User: The target is the RRM domain of Saccharomyces cerevisiae eukaryotic translation initiation factor 3 subunit B.

Target: QYIVVNGAPVIPSAKVPVLKKALTSLFSKAGKVVNMEFPIDEATGKTKGFLFVECGSMNDAKKIIKSFHGKRLDLKHRLFLYTMKD

Starting antibody Fv, numbered sequentially along each chain: VH: QVQLVQSGAEVKKPGSSVKVSCKASGGIFLLFTIHWVRQAPGQGLEWMGEIDLLTEEIDYNQRFKGRVTITADESTSTAYMELSSLRSEDTAVYYCAREPNGMGIRAFDIWGQGTLVTVSS VL: DIVMTQTPLSLSVTPGQPASISCRSSQSLLDGDDDRFLHWYLQKPGQSPQLLIYETSNRASGVPDRFSGSGSGTDFTLKISRVEAEDVGVYYCMQNFEEPFTFGQGTKLEIK

Here is the predicted structure of the unmutated complex.
């Protein structure tokens, strides 16, 4: 029920709430999003360019991946979405 | 809806600097990339640079050779473009324009009204 | 820098007749399977540019369906199926495939 999203912008940790709301809104068009987690590089105080998404079900995860894998978030960022293989 | 309102026209002497403001209203400013484009009288459009408000990345057209400085004040939703060492050929209308982040349109969908900068002795 | 070449540079059209504007880039604007880096703007007399067509073929909000865009690679076309008086102005193509972003020289559309 978890997916990893690669290719996300690297942003200051203070701006994570804005990006989290935007991506939650975007992914929720395709499937239920329960939570998002943005790993932070403590040395830089910025995100690492990837995030984890907890989905409502495996079917929600598949729908989100189908809709957004390989799609550009903006000019500089292309998203790649994968199920977590653990 | 989203609007970009720019500062008023300016008359400047060669060798001085100008700082043009671009205030956004509507939308979420942190999700904009603000671009600067100029147009000399009777001429076409020339891209000057951009600031991505989310990543804080700033990119410049190298033909300005460091004469352009782009900044923003997030608390006032205002972007700025400063052009230094002004020459008469810098006389132009300067526009700000928005590119939305987050799977929106990958183009300049909202433009400011333009700011005429006249450089004369 | 990518050079964008528009033809014609000036176009005089009888109202109700079609118009076509060509934009050619000095290099391909494809990035793998992503071919959406060519956009069209209209600058009406005395106004700021406004987005007309984005990502080759998508009409911006409020743009009439008589405007259409097409093309790929290096060759792109803007078509107006029936020119109206409010269509006068200068049309610019723009690439944002690589920095610096560049515009064509502009095509001035006039009513004959």
């Amino acid at each position: 029920q978890y997916i990893v999203v690669n290719g996300a912008p690297v942003i200051p940790s203070a701006k994570v709430p804005v990006l989290k709301k935007a991506l939650t809104s975007l992914f929720s068009k395709a499937g239920k999003v329960v939570n998002m987690e943005f790993p932070i590089d403590e040395a830089t105080g910025k995100t690492k360019g990837f995030l984890f998404v907890e989905c409502g079900s495996m079917n929600d995860a598949k729908k989100i991946i189908k809709s957004f894998h390989g799609k550009r978030l903006d000019l500089k960022h292309r998203l790649f979405l994968y199920t977590m293989k653990d | 809806q989203v609007q970009l309102v720019q500062s008023g026209a300016e008359v400047k002497k060669p060798g001085s600097s100008v700082k043009v403001s671009c205030k956004a209203s509507g939308g979420i400013f942190l999700l904009f990339t603000i671009h600067w484009v100029r147009q000399a009288p009777g001429q076409g459009l020339e891209w000057m640079g951009e600031i991505d408000l989310l990543t804080e990345e700033i990119d410049y057209n190298q033909r300005f050779k460091g004469r352009v400085t782009i900044t923003a004040d997030e608390s006032t939703s205002t972007a700025y473009m400063e052009l230094s060492s002004l020459r008469s050929e810098d006389t132009a209308v300067y526009y700000c324009a928005r590119e939305p982040n987050g799977m929106g349109i990958r183009a300049f969908d909202i433009w400011g009204q333009g700011t005429l900068v006249t450089v004369s002795s | 820098d990518i050079v964008m070449t528009q033809t014609p540079l000036s176009l005089s059209v009888t109202p109700g007749q079609p118009a076509s504007i060509s934009c050619r880039s000095s290099q391909s604007l494809l990035d793998g399977d992503d071919d959406r880096f060519l956009h069209w703007y209209l600058q009406k007399p005395g106004q700021s540019p406004q987005l007309l067509i984005y990502e080759t073929s998508n009409r911006a909000s409020g743009v009439p369906d008589r405007f259409s865009g097409s093309g790929s690679g290096t060759d792109f076309t803007l078509k107006i199926s029936r020119v109206e008086a409010e269509d006068v102005g200068v049309y610019y193509c723009m690439q944002n495939f690589e920095e610096p972003f560049t515009f064509g020289q502009g095509t001035k559309l006039e009513i004959k």

Model: Every structure and outcome here is a computational prediction, unconfirmed by experiment.

User: How does a variant with VH E99W, VH M103V and VL F37Y bind compared with the starting parent?

Model: It is predicted to bind far more weakly. VH Met103 lies against target Leu26, Phe68, Lys71, Arg72 and Leu73, with a backbone hydrogen bond to Leu73; the shorter valine keeps only Leu26 and Phe68. VH Trp99 still meets target Leu75, while VL Tyr37 trades that contact for hydrogen bonds to Arg72 and Arg78. Losing methionine's reach is a plausible cause, though not isolated.

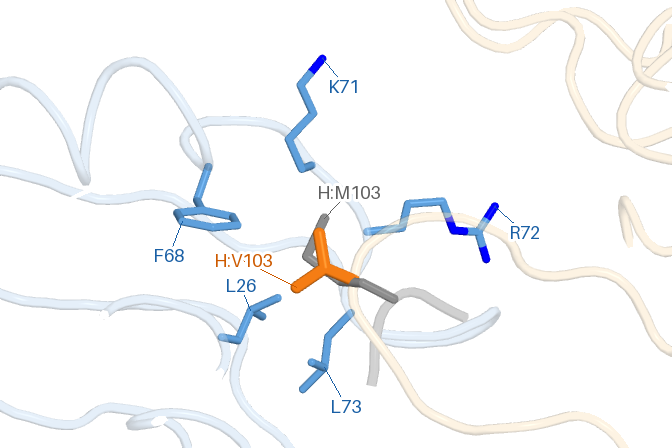
VH M103V, with the old side chain gray, the new one orange, and target Leu26, Phe68, Lys71, Arg72 and Leu73 blue. Each close-up shows one of several predicted models, with close polar atoms joined by dashes; the description keeps to bonds found in a majority of the models.

User: Where does VH L30F with VH E99R and VL D34P rank against the parent?

Model: Far below it in predicted binding. VH Phe30 touches target Lys15 as well as Val18, but VH Glu56 stops packing against that lysine. VH Arg99 retains target Leu75, and VL Pro34 gives up a salt bridge to target Arg72. Any of these mutations could contribute.

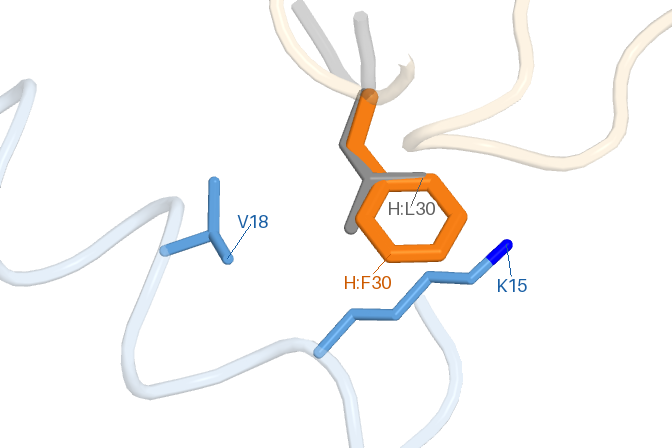
VH L30F beside target Lys15 and Val18.

User: I need something at least as good as the parent. Does VH L54F with VH R106Q and VL F37Y qualify?

Model: No, it is predicted to fall far short. In the parent, VH Leu54 touches target Ile11, while VH Arg106 and VL Phe37 cover target Arg72 and Leu75. The variant cannot be placed reliably, so its contacts offer no explanation.

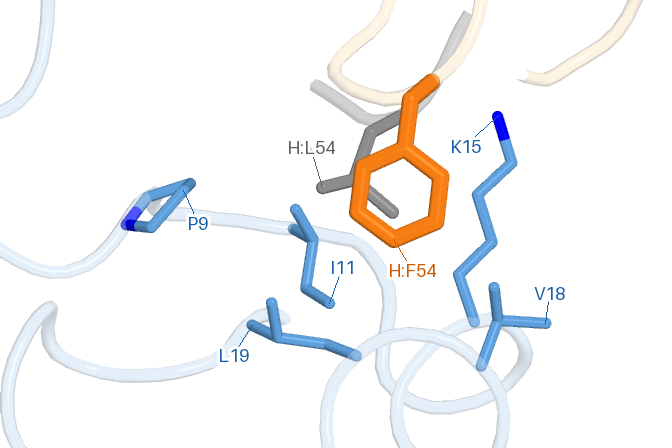
VH L54F with target Pro9, Ile11, Lys15, Val18 and Leu19.

User: Any binding penalty from VH L54D?

Model: Yes, a large predicted one. The new binding geometry is uncertain, but a charged aspartate probably suits greasy target Ile11 much less than leucine does.

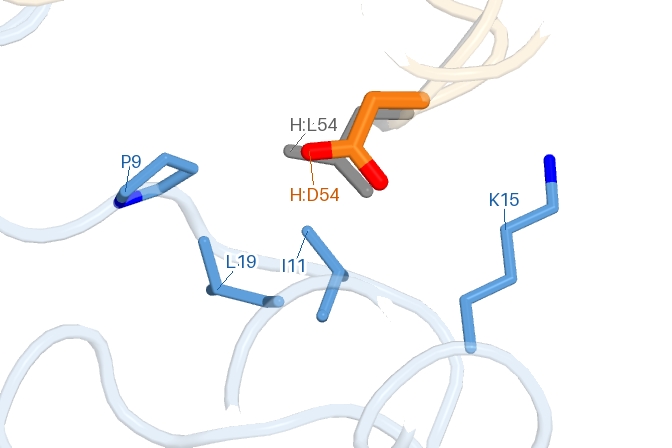
VH L54D, overlaid on the parent's pose, with target Pro9, Ile11, Lys15 and Leu19.

User: In which direction does VH N101G push binding?

Model: Upward in the prediction, making this the new parent. VH Asn101 only grazes target Leu73 and Asp74, and glycine grazes just Leu73. Nearby, VH Met103 exchanges target Lys71 for Leu79. Glycine's flexibility may help CDR-H3 settle.

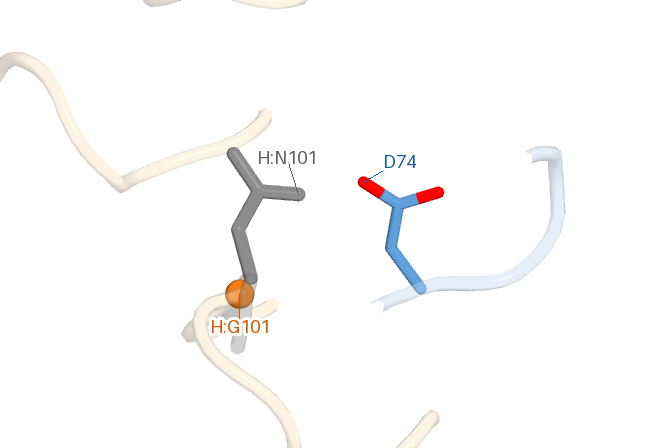
VH N101G near target Asp74.

User: How does binding compare after VH E99R, VH G102M and VL D34E?

Model: It is predicted to be tighter, and all three carry forward. Where VH Gly102 hardly reaches the target, methionine nestles against its Leu19, Ala22, Leu23 and Leu73. VH Arg99 keeps target Leu75. Salt bridges from VL position 34 to target Arg72 and VH Glu50 to target Lys76 disappear, while VL Asp31 gains one to target Arg78. Filling the hydrophobic patch probably helps, though no variant tests it alone.

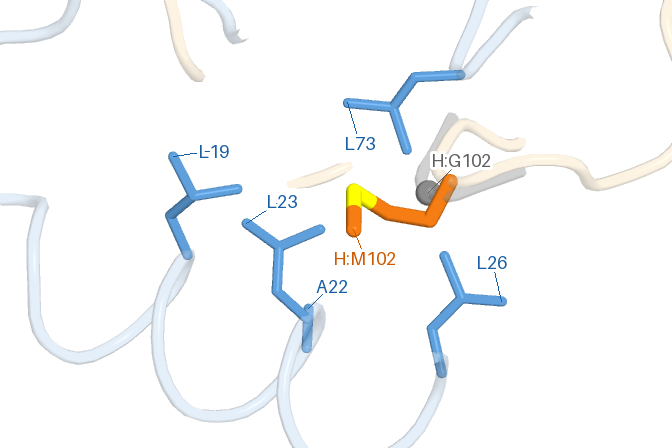
VH G102M among target Leu19, Ala22, Leu23, Leu26 and Leu73.

User: How should VL L30K be ranked?

Model: About level in predicted binding, so the parent stays. Neither leucine nor lysine makes a lasting target contact here.

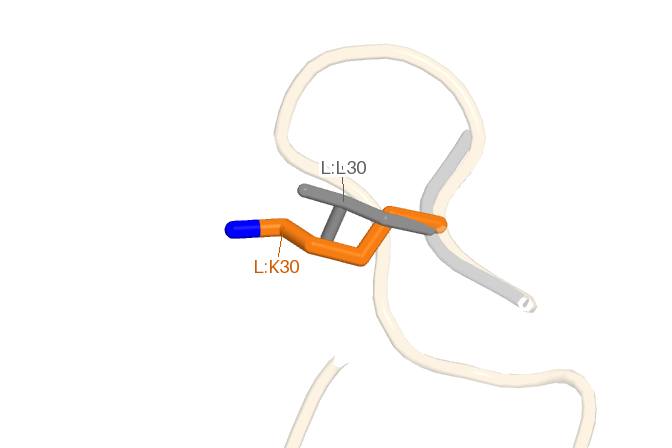
VL L30K, with no target residue close enough to show.

User: Does VH L54V with VL E99D at least match the parent?

Model: No, predicted binding falls far short. VH Val54 still touches target Ile11. VL Asp99 forms a salt bridge with target Lys76, which the glutamate only skims; VH Glu50 also gains that lysine as VH Glu57 loses it. VH Glu56 stops packing on target Lys15. The shorter, branched valine may fit poorly, but the mutations' effects cannot be separated.

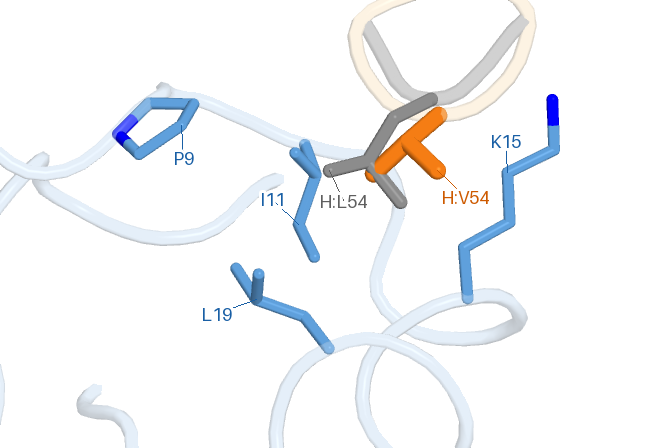
VH L54V with target Pro9, Ile11, Lys15 and Leu19.

User: Is there a cost to combining VH M103Q, VL F37D and VL N96V?

Model: Yes, a large modelled one. Polar VH Gln103 touches only target Ala22, abandoning methionine's site around Leu26 and Phe68 and the backbone bond to Leu73. VL Asp37 swaps packing on target Arg72 and Leu75 for a salt bridge to Arg72, and VL Val96 largely loses Leu75. New polar contacts apparently cannot replace the lost packing.

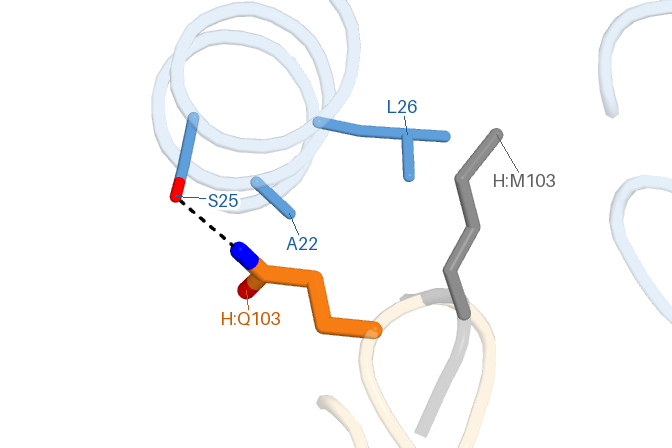
VH M103Q, with the parent overlaid on the new pose, near target Ala22, Ser25 and Leu26.

User: Which way do VH R106L and VL D31E move binding?

Model: Upward, by prediction, and this becomes the parent. VH Arg106 holds a positive charge beside target Arg72. Leucine removes it, keeps the packing on Arg72 and Leu75, and adds Asp74. VL Glu31 preserves the salt bridges to target Arg72 and Arg78, and VL Glu34 now joins in. Relief of repulsion is a reasonable inference, though either mutation may contribute.

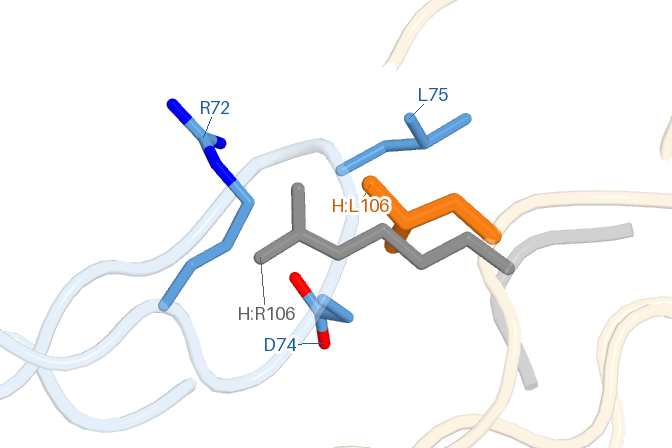
VH R106L against target Arg72, Asp74 and Leu75.

User: Describe binding with VH L53W, VH M102L and VL E31W.

Model: It is expected to be weaker than the parent's. VH Leu102 retains target Ala22 and Leu73 but misses Leu19 and Leu23. VL Trp31 forfeits the salt bridges to target Arg72 and Arg78, while VH Trp53 keeps the backbone hydrogen bond to target Lys15. Leucine's shorter reach may be part of the loss.

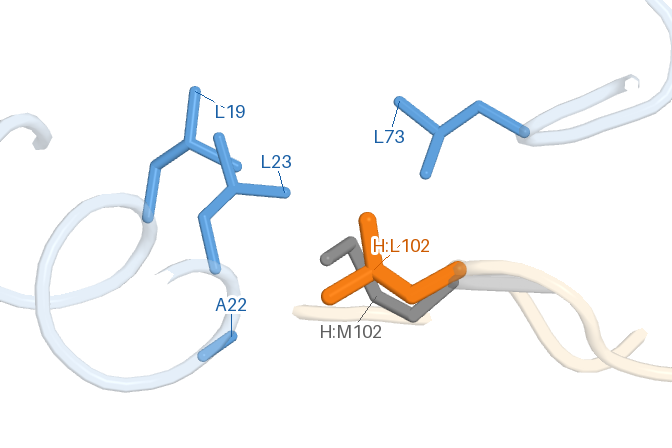
VH M102L with target Leu19, Ala22, Leu23 and Leu73.

User: Where would you place VH I28L with VH L53P and VH R99Y?

Model: Below the parent in predicted binding. VH Leu28 loses a faint touch on target Val18, and VH Pro53 keeps the bond to target Lys15. VH Tyr99 adds packing on target Asp74 and a hydrogen bond to Leu75's backbone. Elsewhere, VH Met103 loses target Leu79 and VL Glu34 loses target Arg72. These mixed changes single out no cause.

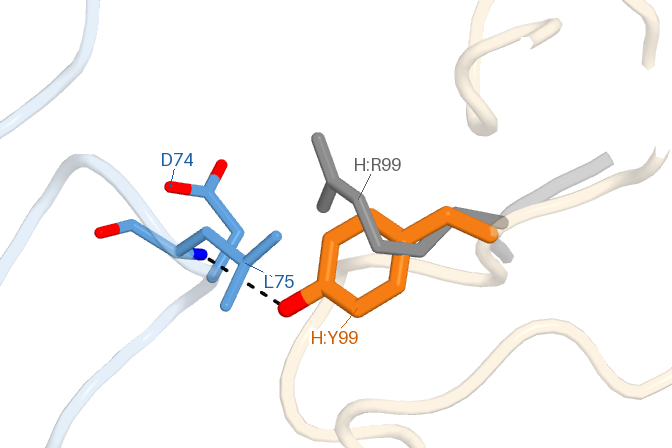
VH R99Y beside target Asp74 and Leu75.

User: Does VH E50D meet the parent's standard?

Model: Yes, its predicted binding roughly matches, though the parent is kept. Neither acid holds a steady contact with the target in this background.

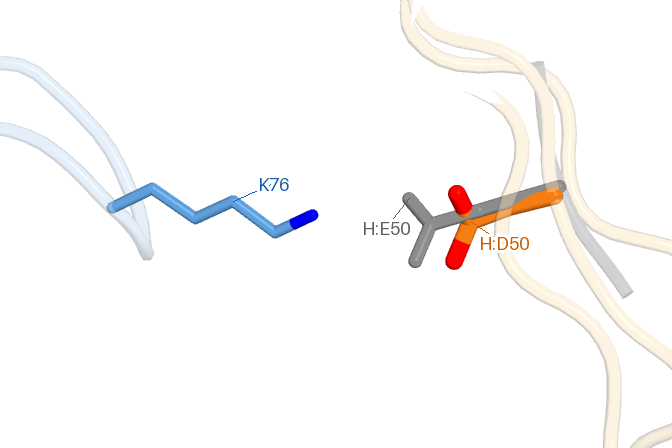
VH E50D near target Lys76.

User: Does VH L54N carry a penalty?

Model: Yes, predicted binding drops. VH Leu54 now rests on target Ile11 and Leu19, which asparagine merely brushes, and VH Leu31 also loses target Ala22. As with aspartate, a polar group seems ill suited to this patch.

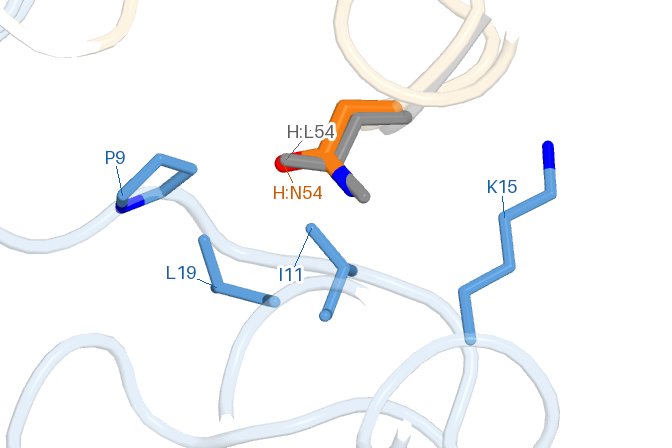
VH L54N with target Pro9, Ile11, Lys15 and Leu19.

User: Where does VL E31Y push binding?

Model: Essentially nowhere in the prediction, so the parent stands. Tyrosine gives up the salt bridges to target Arg72 and Arg78, and VL Glu34 also loses Arg78. These pairings appear dispensable, perhaps because water competes for the charges.

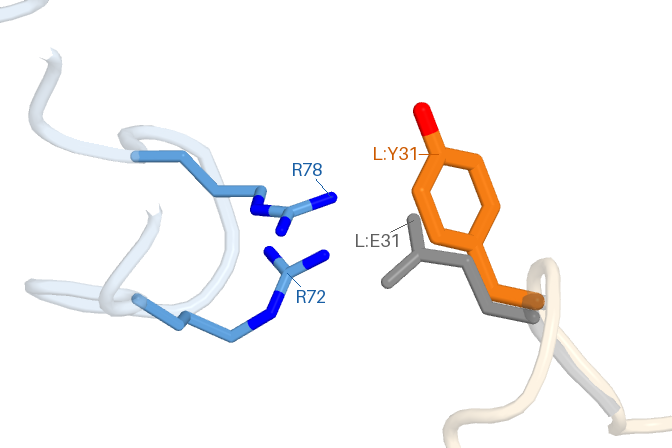
VL E31Y beside target Arg72 and Arg78.

User: How does the VL R36D variant compare?

Model: It is predicted to bind much like the parent and is not adopted. Aspartate removes a like charge near target Arg72 but makes no stable contact, and VH Met103 loses target Leu79. Removing a repulsion does not always pay.

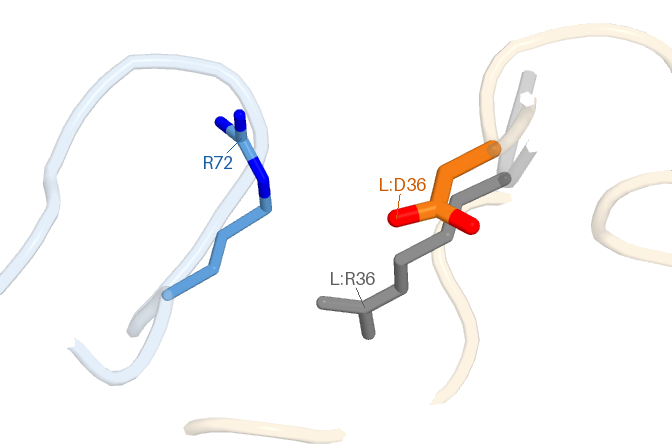
VL R36D near target Arg72.

User: How does VH L31V with VH R99K and VL F101W rank?

Model: Below the parent, as modelled. VH Leu31 lies on target Val18 and Ala22, whereas valine scarcely reaches Val18. VH Lys99 and VL Trp101 preserve contact with target Leu75, and VH Glu56 loses its packing on target Lys15. Poorer coverage of the helix may matter, though it is not isolated.

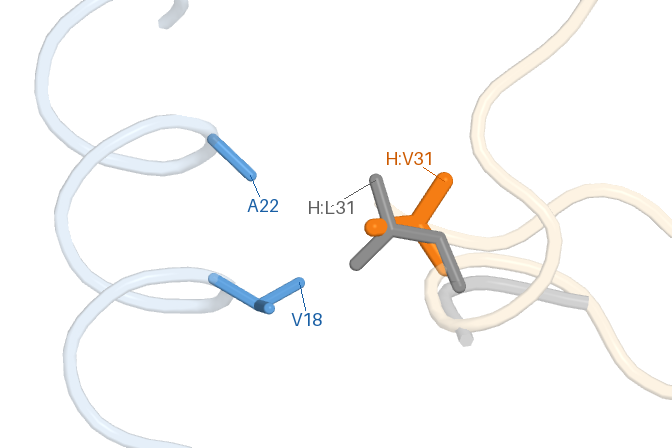
VH L31V with target Val18 and Ala22.

User: Is VH L30Y at least as good as the parent?

Model: No, its computed binding falls short. Tyrosine keeps leucine's contact with target Val18 and adds Lys15, but VH Glu56 no longer packs on that lysine, and VH Met103 loses target Leu79. The phenylalanine variant shows the same exchange at Lys15, suggesting that a ring crowds this spot.

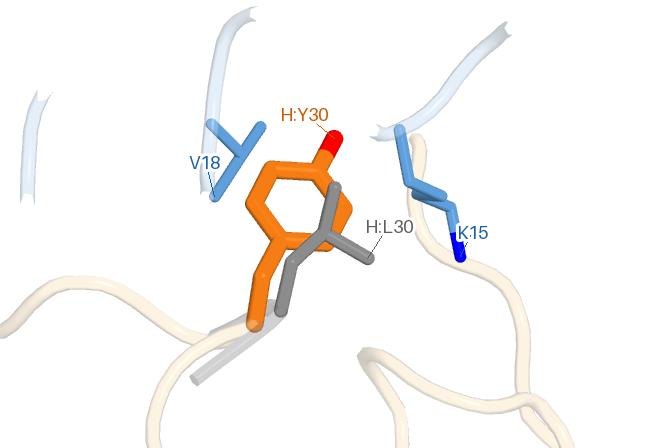
VH L30Y beside target Lys15 and Val18.

User: Which design comes out best overall?

Model: The one carrying VH E99R, N101G, G102M and R106L with VL D31E and D34E. It is predicted to bind far better than the start, with a confidently modelled interface.

Final Fv: VH: QVQLVQSGAEVKKPGSSVKVSCKASGGIFLLFTIHWVRQAPGQGLEWMGEIDLLTEEIDYNQRFKGRVTITADESTSTAYMELSSLRSEDTAVYYCARRPGMMGILAFDIWGQGTLVTVSS VL: DIVMTQTPLSLSVTPGQPASISCRSSQSLLEGDEDRFLHWYLQKPGQSPQLLIYETSNRASGVPDRFSGSGSGTDFTLKISRVEAEDVGVYYCMQNFEEPFTFGQGTKLEIK

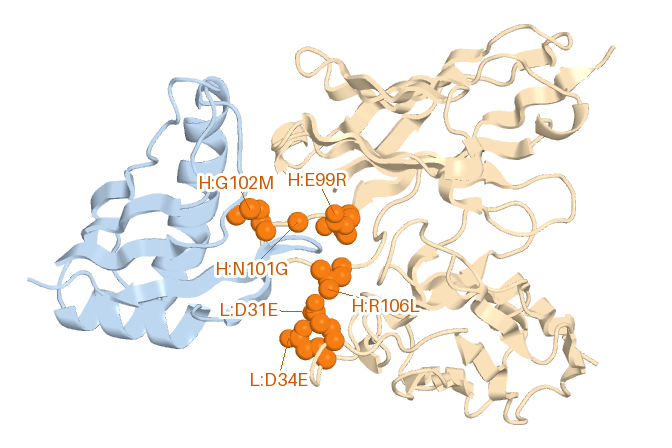
The final complex, with the target pale blue, the binder pale orange and side chains that differ from the start as orange spheres.

User: What does this target want from a binder?

Model: The predictions favor long, flexible hydrophobic side chains in CDR-H3. VH Met102 reaches target Leu19, Ala22 and Leu23, VH Met103 reaches target Leu26, Phe68 and Leu79, and both hydrogen-bond to the backbone of target Leu73. Glycine is preferred over asparagine at VH 101. Leucines at VH 30, 31 and 54 cover target Ile11 and the helix around Val18, while VH Leu106 and Arg99 join VL Phe37, Asn96 and Phe101 around target Leu75.

Acidic residues complement the basic rim: VH Glu56 and Glu74 meet target Lys15, VH Glu57 and Asp59 meet target Lys76, and VL Glu31 and Glu34 meet target Arg72 and Arg78, although VL Glu31 appears replaceable.

The predictions argue against polar residues at VH 54 and aromatic rings at VH 30. Less certainly, since the evidence comes from combined mutations, they also disfavor shortening VH 31, 54, 102 or 103, or trading hydrophobic packing for extra salt bridges.